The starting design was a 73-residue minibinder aimed at part of an Acetobacter integrase. Its first helix lay along a largely hydrophobic face of the target, with the second helix adding support.

Target sequence: MLRVRGTTYHFRRIVPPTLRAALNRREIWVSLKTGYQNEARKRASLLHARTTELFMQTLSVLAEPDALSRLEGLRVSLRD

Starting binder sequence: SRKRQRLIQLLAKIIRINLGFLERVVDVMAEVTAKGHSKGARAKGARKIAAARRRANRLAEPVFEQNASVIRQ

Backbone model:
Amino acid sequence: MLRVRGTTYHFRRIVPPTLRAALNRREIWVSLKTGYQNEARKRASLLHARTTELFMQTLSVLAEPDALSRLEGLRVSLRD
Amino acid sequence: SRKRQRLIQLLAKIIRINLGFLERVVDVMAEVTAKGHSKGARAKGARKIAAARRRANRLAEPVFEQNASVIRQ
Repeated sequence: MLRVRGTTYHFRRIVPPTLRAALNRREIWVSLKTGYQNEARKRASLLHARTTELFMQTLSVLAEPDALSRLEGLRVSLRD
Repeated sequence: SRKRQRLIQLLAKIIRINLGFLERVVDVMAEVTAKGHSKGARAKGARKIAAARRRANRLAEPVFEQNASVIRQ
């Protein structure tokens, strides 16, 4: 969602309830780094599509019966 | 359960990394705009975004891989 704060547009999106505690937030806020509405709309549309995909994929994994076993096997290789 | 909480924490880490990637995308788009959307600026921006995407997807790709195989149509 496009929202003005000060002189700059921001993207706002509600975090799915199951992820709020883990992310320590109810919503995400991302500066779009522009005061021009046309640029803000382009950037917000991209962020909306990407966050929709990201949340959908996350919730899909949470719904999978074997997700815990599969992800535990991958965790060692995911060390930062 | 404890296993479910660990899964949620892993997915939250993936989300935080991808949100950082999206903030980087916005930064690059702002740089391209500041340079008048020239072809050189857009090409450089695309390379920066591709590199950032690869880094951000390293953790997420194996987690989400099964959905990617459905798009062969």

Binder Leu7, Leu11 and Ile15 covered a patch that included target Leu54, Phe55, Thr58, Val61 and Leu62. Farther along, binder Asp27 and Thr33 made polar contacts, while Val63 and Phe64 reached in from the second helix.

All structures and binding outcomes here were computed, and no binder was made or tested. Each trial introduced mutations into the current lead, the best binder up to that point.

## Trial 1: T33R and F64W

The T33R/F64W variant underperformed the starting design in predicted binding. Binder Arg33 traded threonine's hydrogen bonds to target Glu39 and Arg43 for a salt bridge with Glu39. Binder Phe64 had touched target Leu54, Gln57, Thr58 and Val61, but tryptophan kept only Val61, perhaps because its larger ring fitted poorly.

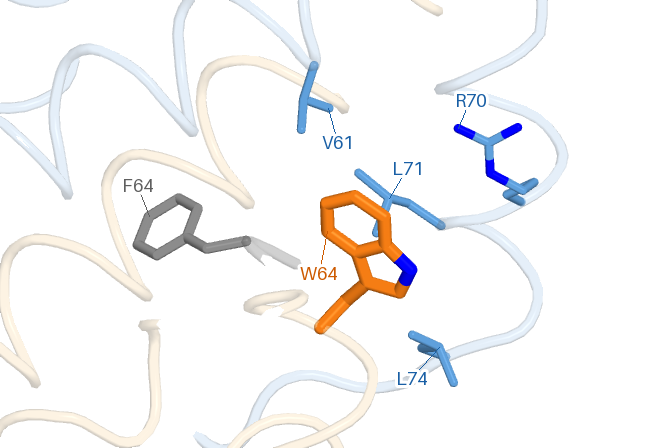
F64W near target Val61, Leu71 and Leu74, with the old binder overlaid on the new pose (old side chain gray, new orange, target residues blue). Dashes in these pictures mark polar contacts in a single prediction; the description keeps to bonds found in a majority of the models.

## Trial 2: E23M and F64N

Next came E23M with F64N, giving a looser predicted binder than the current lead. Binder Met23 touched target Val30, as glutamate had. The small, polar Asn64 abandoned phenylalanine's patch and only grazed target Leu74, and the binder shifted. Lost hydrophobic packing was a plausible cause.

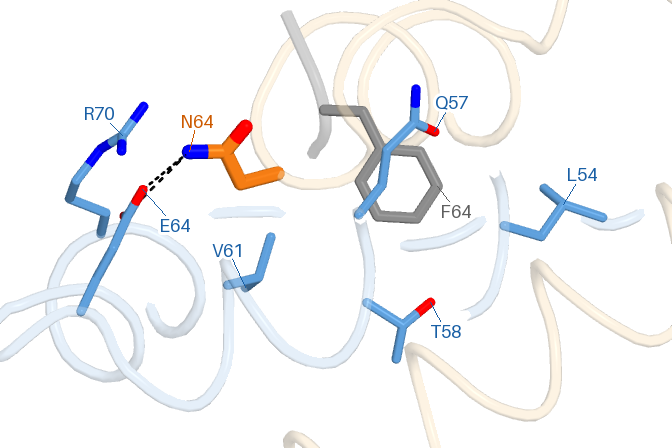
F64N beside target Leu54, Gln57, Thr58 and Val61.

## Trial 3: L7Y and V63A

Against the current lead, L7Y with V63A was predicted to lose heavily on binding. Binder Tyr7 left target Leu62 for Ala67 and Leu71, while the shorter Ala63 lost valine's hold on target Val61 and Leu71. Adding bulk to one helix while trimming the other may have unseated the binder.

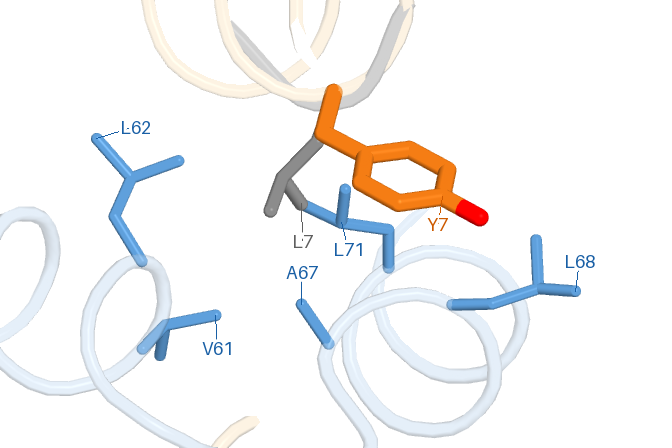
L7Y among target Leu62, Ala67, Leu68 and Leu71.

## Trial 4: A12I and L19D

Introduced into the current lead, A12I and L19D produced a large loss in predicted binding. Binder Ala12 had rested against target Ala22 and Leu23, and binder Leu19 against target Ile28. The variant could not be placed reliably, so its contacts were unknown, although burying aspartate's charge against isoleucine is generally costly.

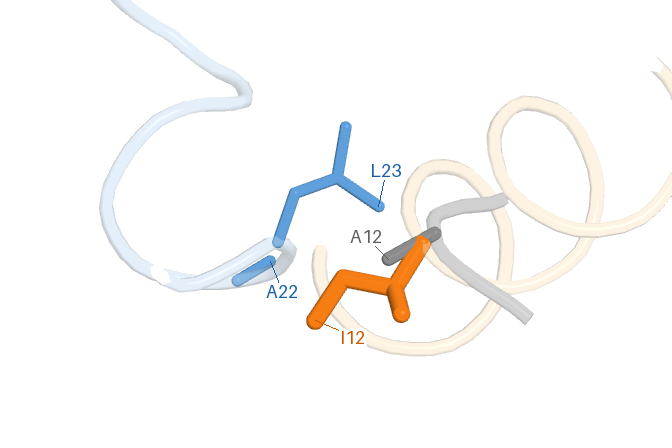
A12I near target Ala22 and Leu23, with the variant overlaid on the earlier pose.

## Trial 5: L10V and F64N

The L10V/F64N variant fell far short of the current lead in modelled binding. Binder Leu10 had reached target Leu71 and Leu78, whereas valine found no lasting partner. Asn64 again only brushed target Leu74, and the pose moved. Both helices lost nonpolar contacts, which may explain the size of the drop.

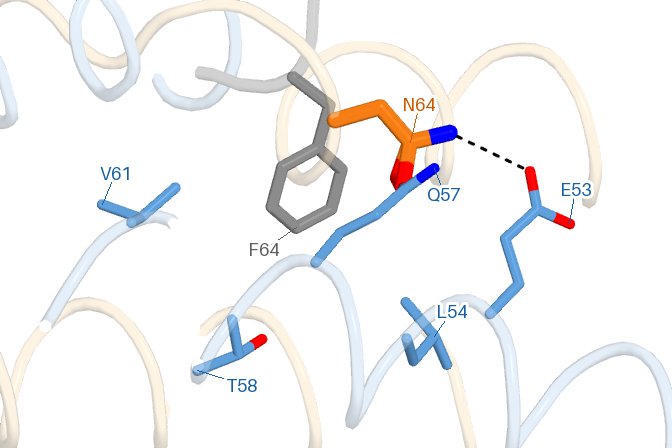
F64N with target Glu53, Leu54, Gln57, Thr58 and Val61.

## Trial 6: L7R and R53K

Evaluated together, L7R and R53K gave a much looser predicted binder. Binder Arg7 kept target Leu62 but exchanged Leu68 for Pro65, bringing charge to a nonpolar surface. Binder Lys53 escaped the repulsion from target Arg50 and paired with target Asp80, apparently too little compensation as the binder shifted.

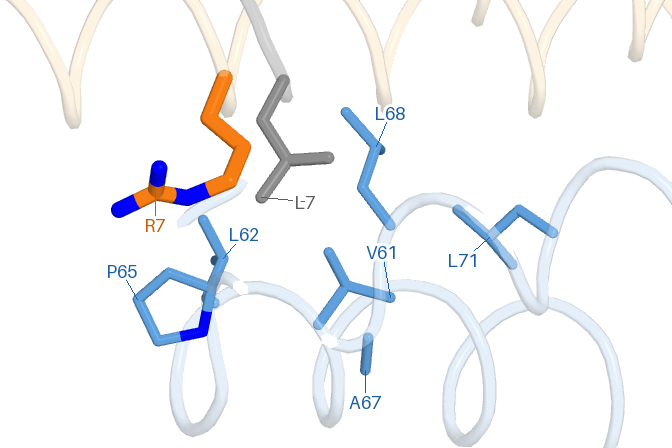
L7R near target Leu62, Pro65 and Leu68.

## Trial 7: L11F and Q66I

Against the current lead, L11F with Q66I lost by a wide margin in computed binding. Binder Phe11 gave up target Leu62 for Leu71, which binder Ile66 also reached. Nearby, binder Ile15 lost target Leu19 and Leu54, suggesting that the first helix sat less snugly.

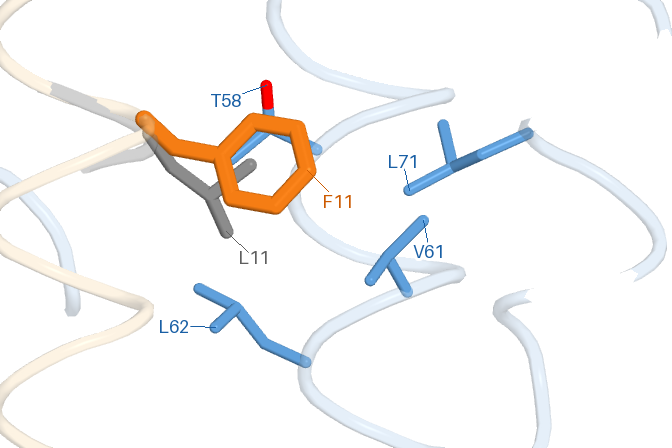
L11F among target Thr58, Val61, Leu62 and Leu71.

## Trial 8: L22I and Q66M

Adding L22I and Q66M to the current lead reduced predicted binding. Binder Ile22 retained target Leu47 but lost Arg50. Binder Met66 spread across a patch including target Val61, Ala67 and Leu71, whereas glutamine had hardly engaged the target. Binder Ile15 and Phe64 both shed contacts, so the new packing may have come at the expense of the old.

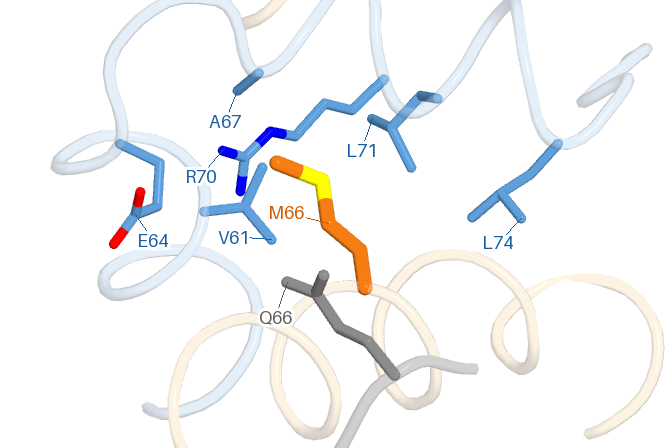
Q66M beside target Val61, Glu64, Ala67, Arg70 and Leu71.

## Trial 9: R6N and A12I

The R6N/A12I variant paralleled the current lead in predicted binding and was not kept. Binder Asn6 lost arginine's salt bridge to target Glu72, and Ile12 touched only target Ala22 in a shifted pose. That bridge seemed dispensable, and tolerance of Ile12 here pointed to L19D as the likelier problem in trial 4.

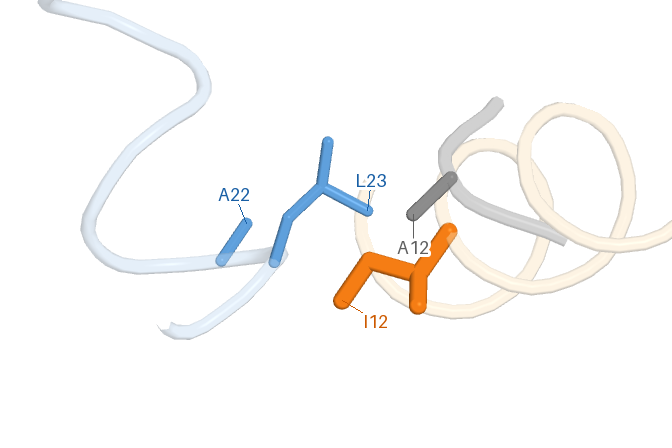
A12I beside target Ala22 and Leu23.

## Trial 10: R4F and R58I

With R4F and R58I, the binder was predicted to be far looser than the current lead. Binder Arg4 had donated a hydrogen bond to the backbone of target Leu62, whereas phenylalanine could only lean against that residue. Binder position 58 made no lasting contact either way. The pose moved, possibly because a polar anchor had gone.

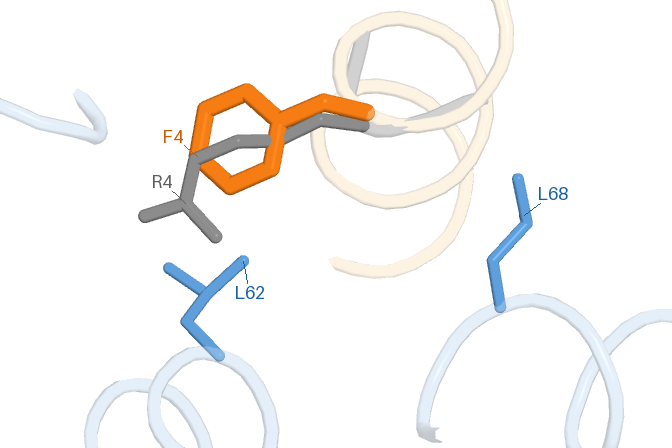
R4F near target Leu62 and Leu68.

## Trial 11: L19Y and V70T

Against the current lead, L19Y with V70T won on predicted binding. Binder Tyr19 kept target Ile28, added Val30 and hydrogen-bonded to the backbone of target Trp29. Position 70 had no stable target contact before or after. The binder also resettled, bringing its Arg53 to the backbone of target Leu78, so the gain could not be assigned to tyrosine alone. Both mutations were carried forward.

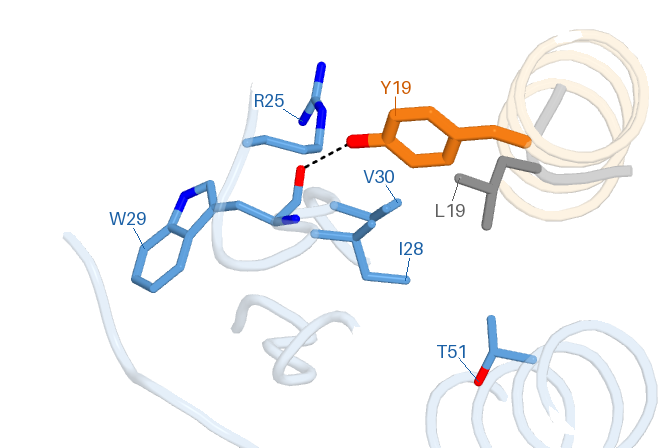
L19Y alongside target Ile28, Trp29 and Val30.

## Trial 12: N18E and N67L

Introduced into this new lead, N18E and N67L produced a gain in predicted binding. Binder Glu18 kept target Leu54, reached Leu78 and formed a salt bridge with target Arg50. Binder Leu67 met target Leu71 as asparagine had, but with a nonpolar side chain. Either better chemical match could have helped, and both mutations joined the current lead.

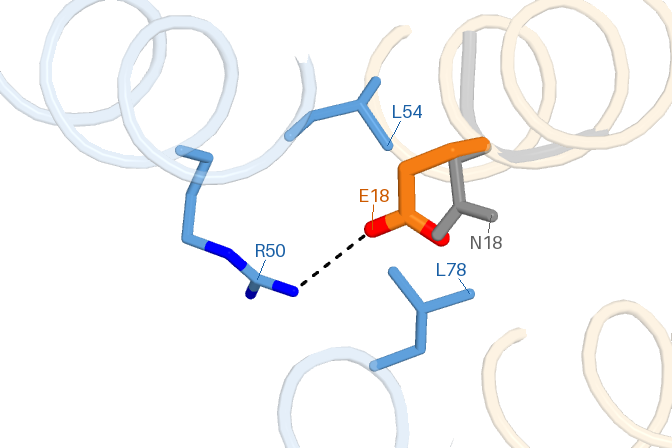
N18E with target Arg50, Leu54 and Leu78.

## Trial 13: L11F and I71Y

The L11F/I71Y variant underperformed the current lead in modelled binding. Binder Phe11 added target Leu71 and Leu74, while binder Tyr71 left target Leu71 and hydrogen-bonded to the backbone of target Val61. Binder Leu7 lost target Leu62, and binder Ile15 lost target Thr58. As in trial 7, extra bulk may have disturbed neighboring packing.

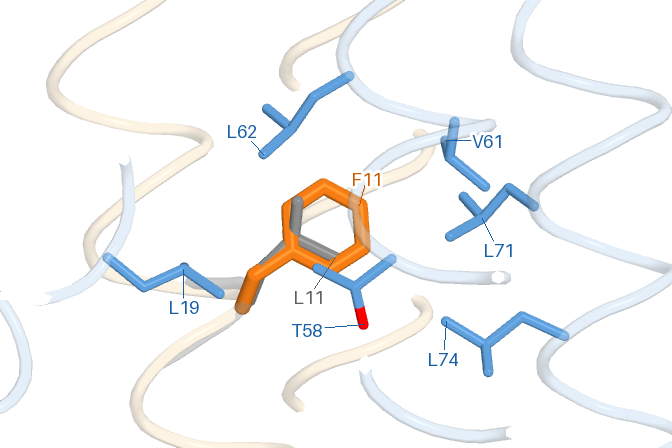
L11F among target Thr58, Val61, Leu62, Leu71 and Leu74.

## Trial 14: L67E and I71S

The pairing of L67E with I71S gave a looser predicted binder. Binder Glu67 set a charge against target Leu71. Binder Ile71 had covered target Ala67, Leu68 and Leu71, of which serine kept only Leu68. Polar residues probably suited this patch poorly, and binder Glu18 also lost its salt bridge.

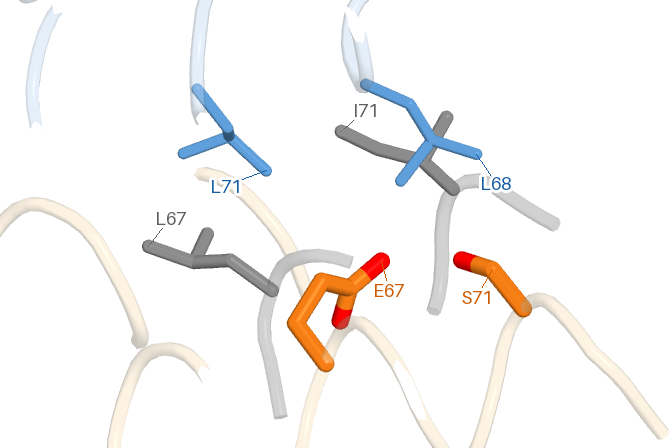
I71S and L67E near target Leu68 and Leu71, with the old binder overlaid on the new pose.

## Trial 15: A12M and I71V

Against the current lead, A12M with I71V was expected to lose on binding. Binder Met12 extended to target Leu19, but binder Ile15 lost that same partner. The shorter binder Val71 no longer reached target Leu71. Crowding at one site or an unfilled gap at the other could have been responsible.

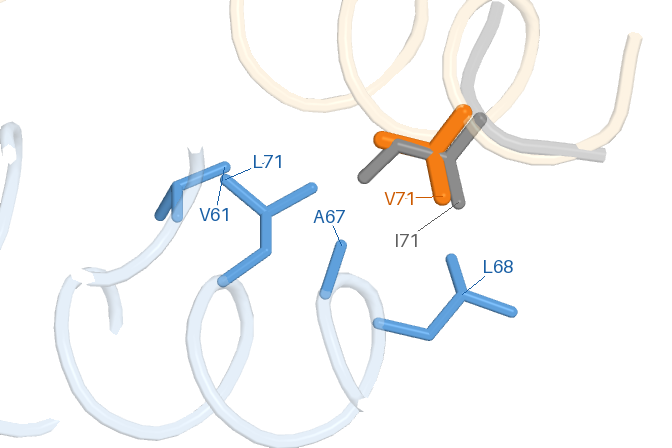
I71V beside target Ala67, Leu68 and Leu71.

## Trial 16: Q9K and Y19L

Placed in the current lead, Q9K and Y19L produced no net change in predicted binding, so the lead stood. Binder Lys9 only skimmed target Ala22, where glutamine had packed. Binder Leu19 kept target Ile28 but surrendered tyrosine's contacts with Val30, Thr51, Leu54 and Phe55. These losses did not explain the tie, which suggested that tyrosine was not essential here.

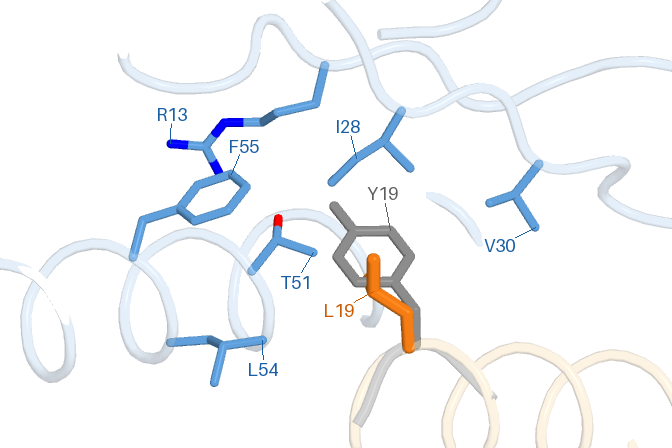
Y19L with target Ile28, Val30, Thr51, Leu54 and Phe55.

## Trial 17: I14L and I15M

The I14L/I15M variant trailed the current lead in computed binding. Binder position 14 stayed at the fringe, near target Leu74. Binder Met15 kept most of isoleucine's partners but lost target Thr58, and binder Tyr19 lost target Thr51 and Leu54. Flexible methionine may have filled this site less well than branched isoleucine.

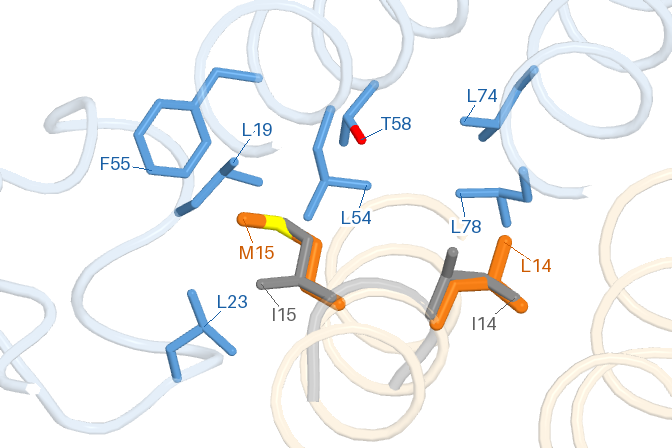
I15M and I14L near target Leu54, Phe55, Thr58 and Leu74.

## Trial 18: I8L and Q9E

With I8L and Q9E, the binder was predicted to be about as tight as the current lead, and neither mutation was adopted. Binder Leu8 preserved isoleucine's contacts with target Thr18 and Leu62, while Glu9 drew back from target Ala22. Binder Arg4 lost its backbone hydrogen bond to the target, as in trial 16, so that bond appeared dispensable in this lead.

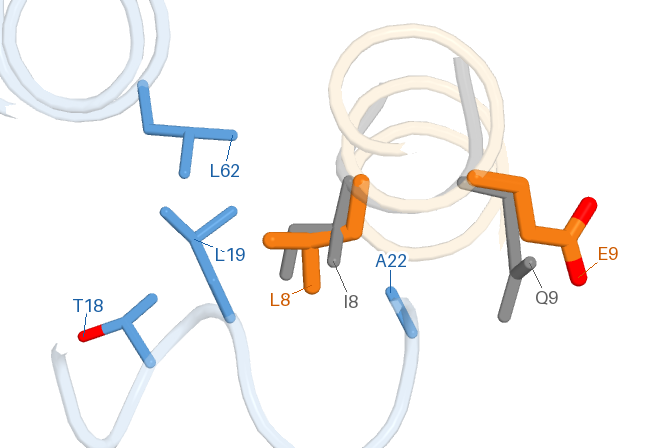
I8L and Q9E near target Thr18, Ala22 and Leu62.

## The resulting design

The best design came from trial 12 and carried N18E, L19Y, N67L and V70T. Its predicted binding was far better than that of the starting design, and its interface was modelled with confidence.

Final binder sequence: SRKRQRLIQLLAKIIRIEYGFLERVVDVMAEVTAKGHSKGARAKGARKIAAARRRANRLAEPVFEQLASTIRQ

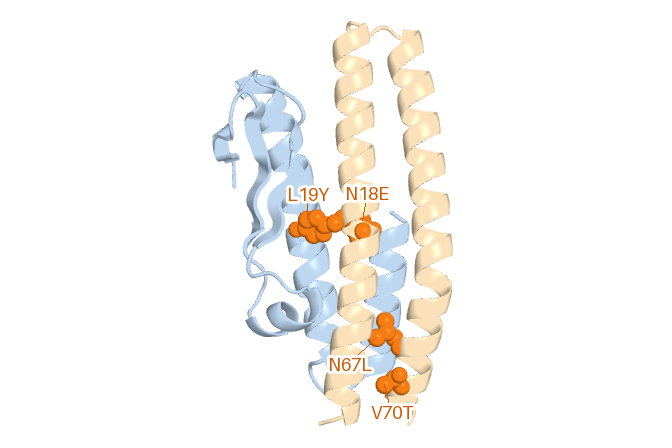
The whole final complex, with the target pale blue, the binder pale orange and side chains that differ from the start as orange spheres.

## What this target wants

The predictions favored an aliphatic ridge on the binder's first helix, with Leu7, Leu11, Ile15 and Leu22 running from target Leu62 to Leu47. On the second helix, they favored hydrophobic Phe64, Leu67 and Ile71 around target Leu71. Binder position 19 accepted leucine or tyrosine against target Ile28. Polar contacts bordered this core in the best design, joining binder Glu18, Asp27 and Thr33 to target Arg50, Lys33 and Arg43, respectively. Binder positions 6, 8 and 9 tolerated the substitutions tried.

Because mutations came in pairs, preferences at single positions remained inferences. Within that limit, the predictions argued against charge at binder positions 7, 19 and 67, aromatic rings at 4, 7, 11 and 71, shorter side chains at 10, 63 and 71, and asparagine or tryptophan at 64. They favored matching the target's local chemistry over adding bulk that displaced existing packing.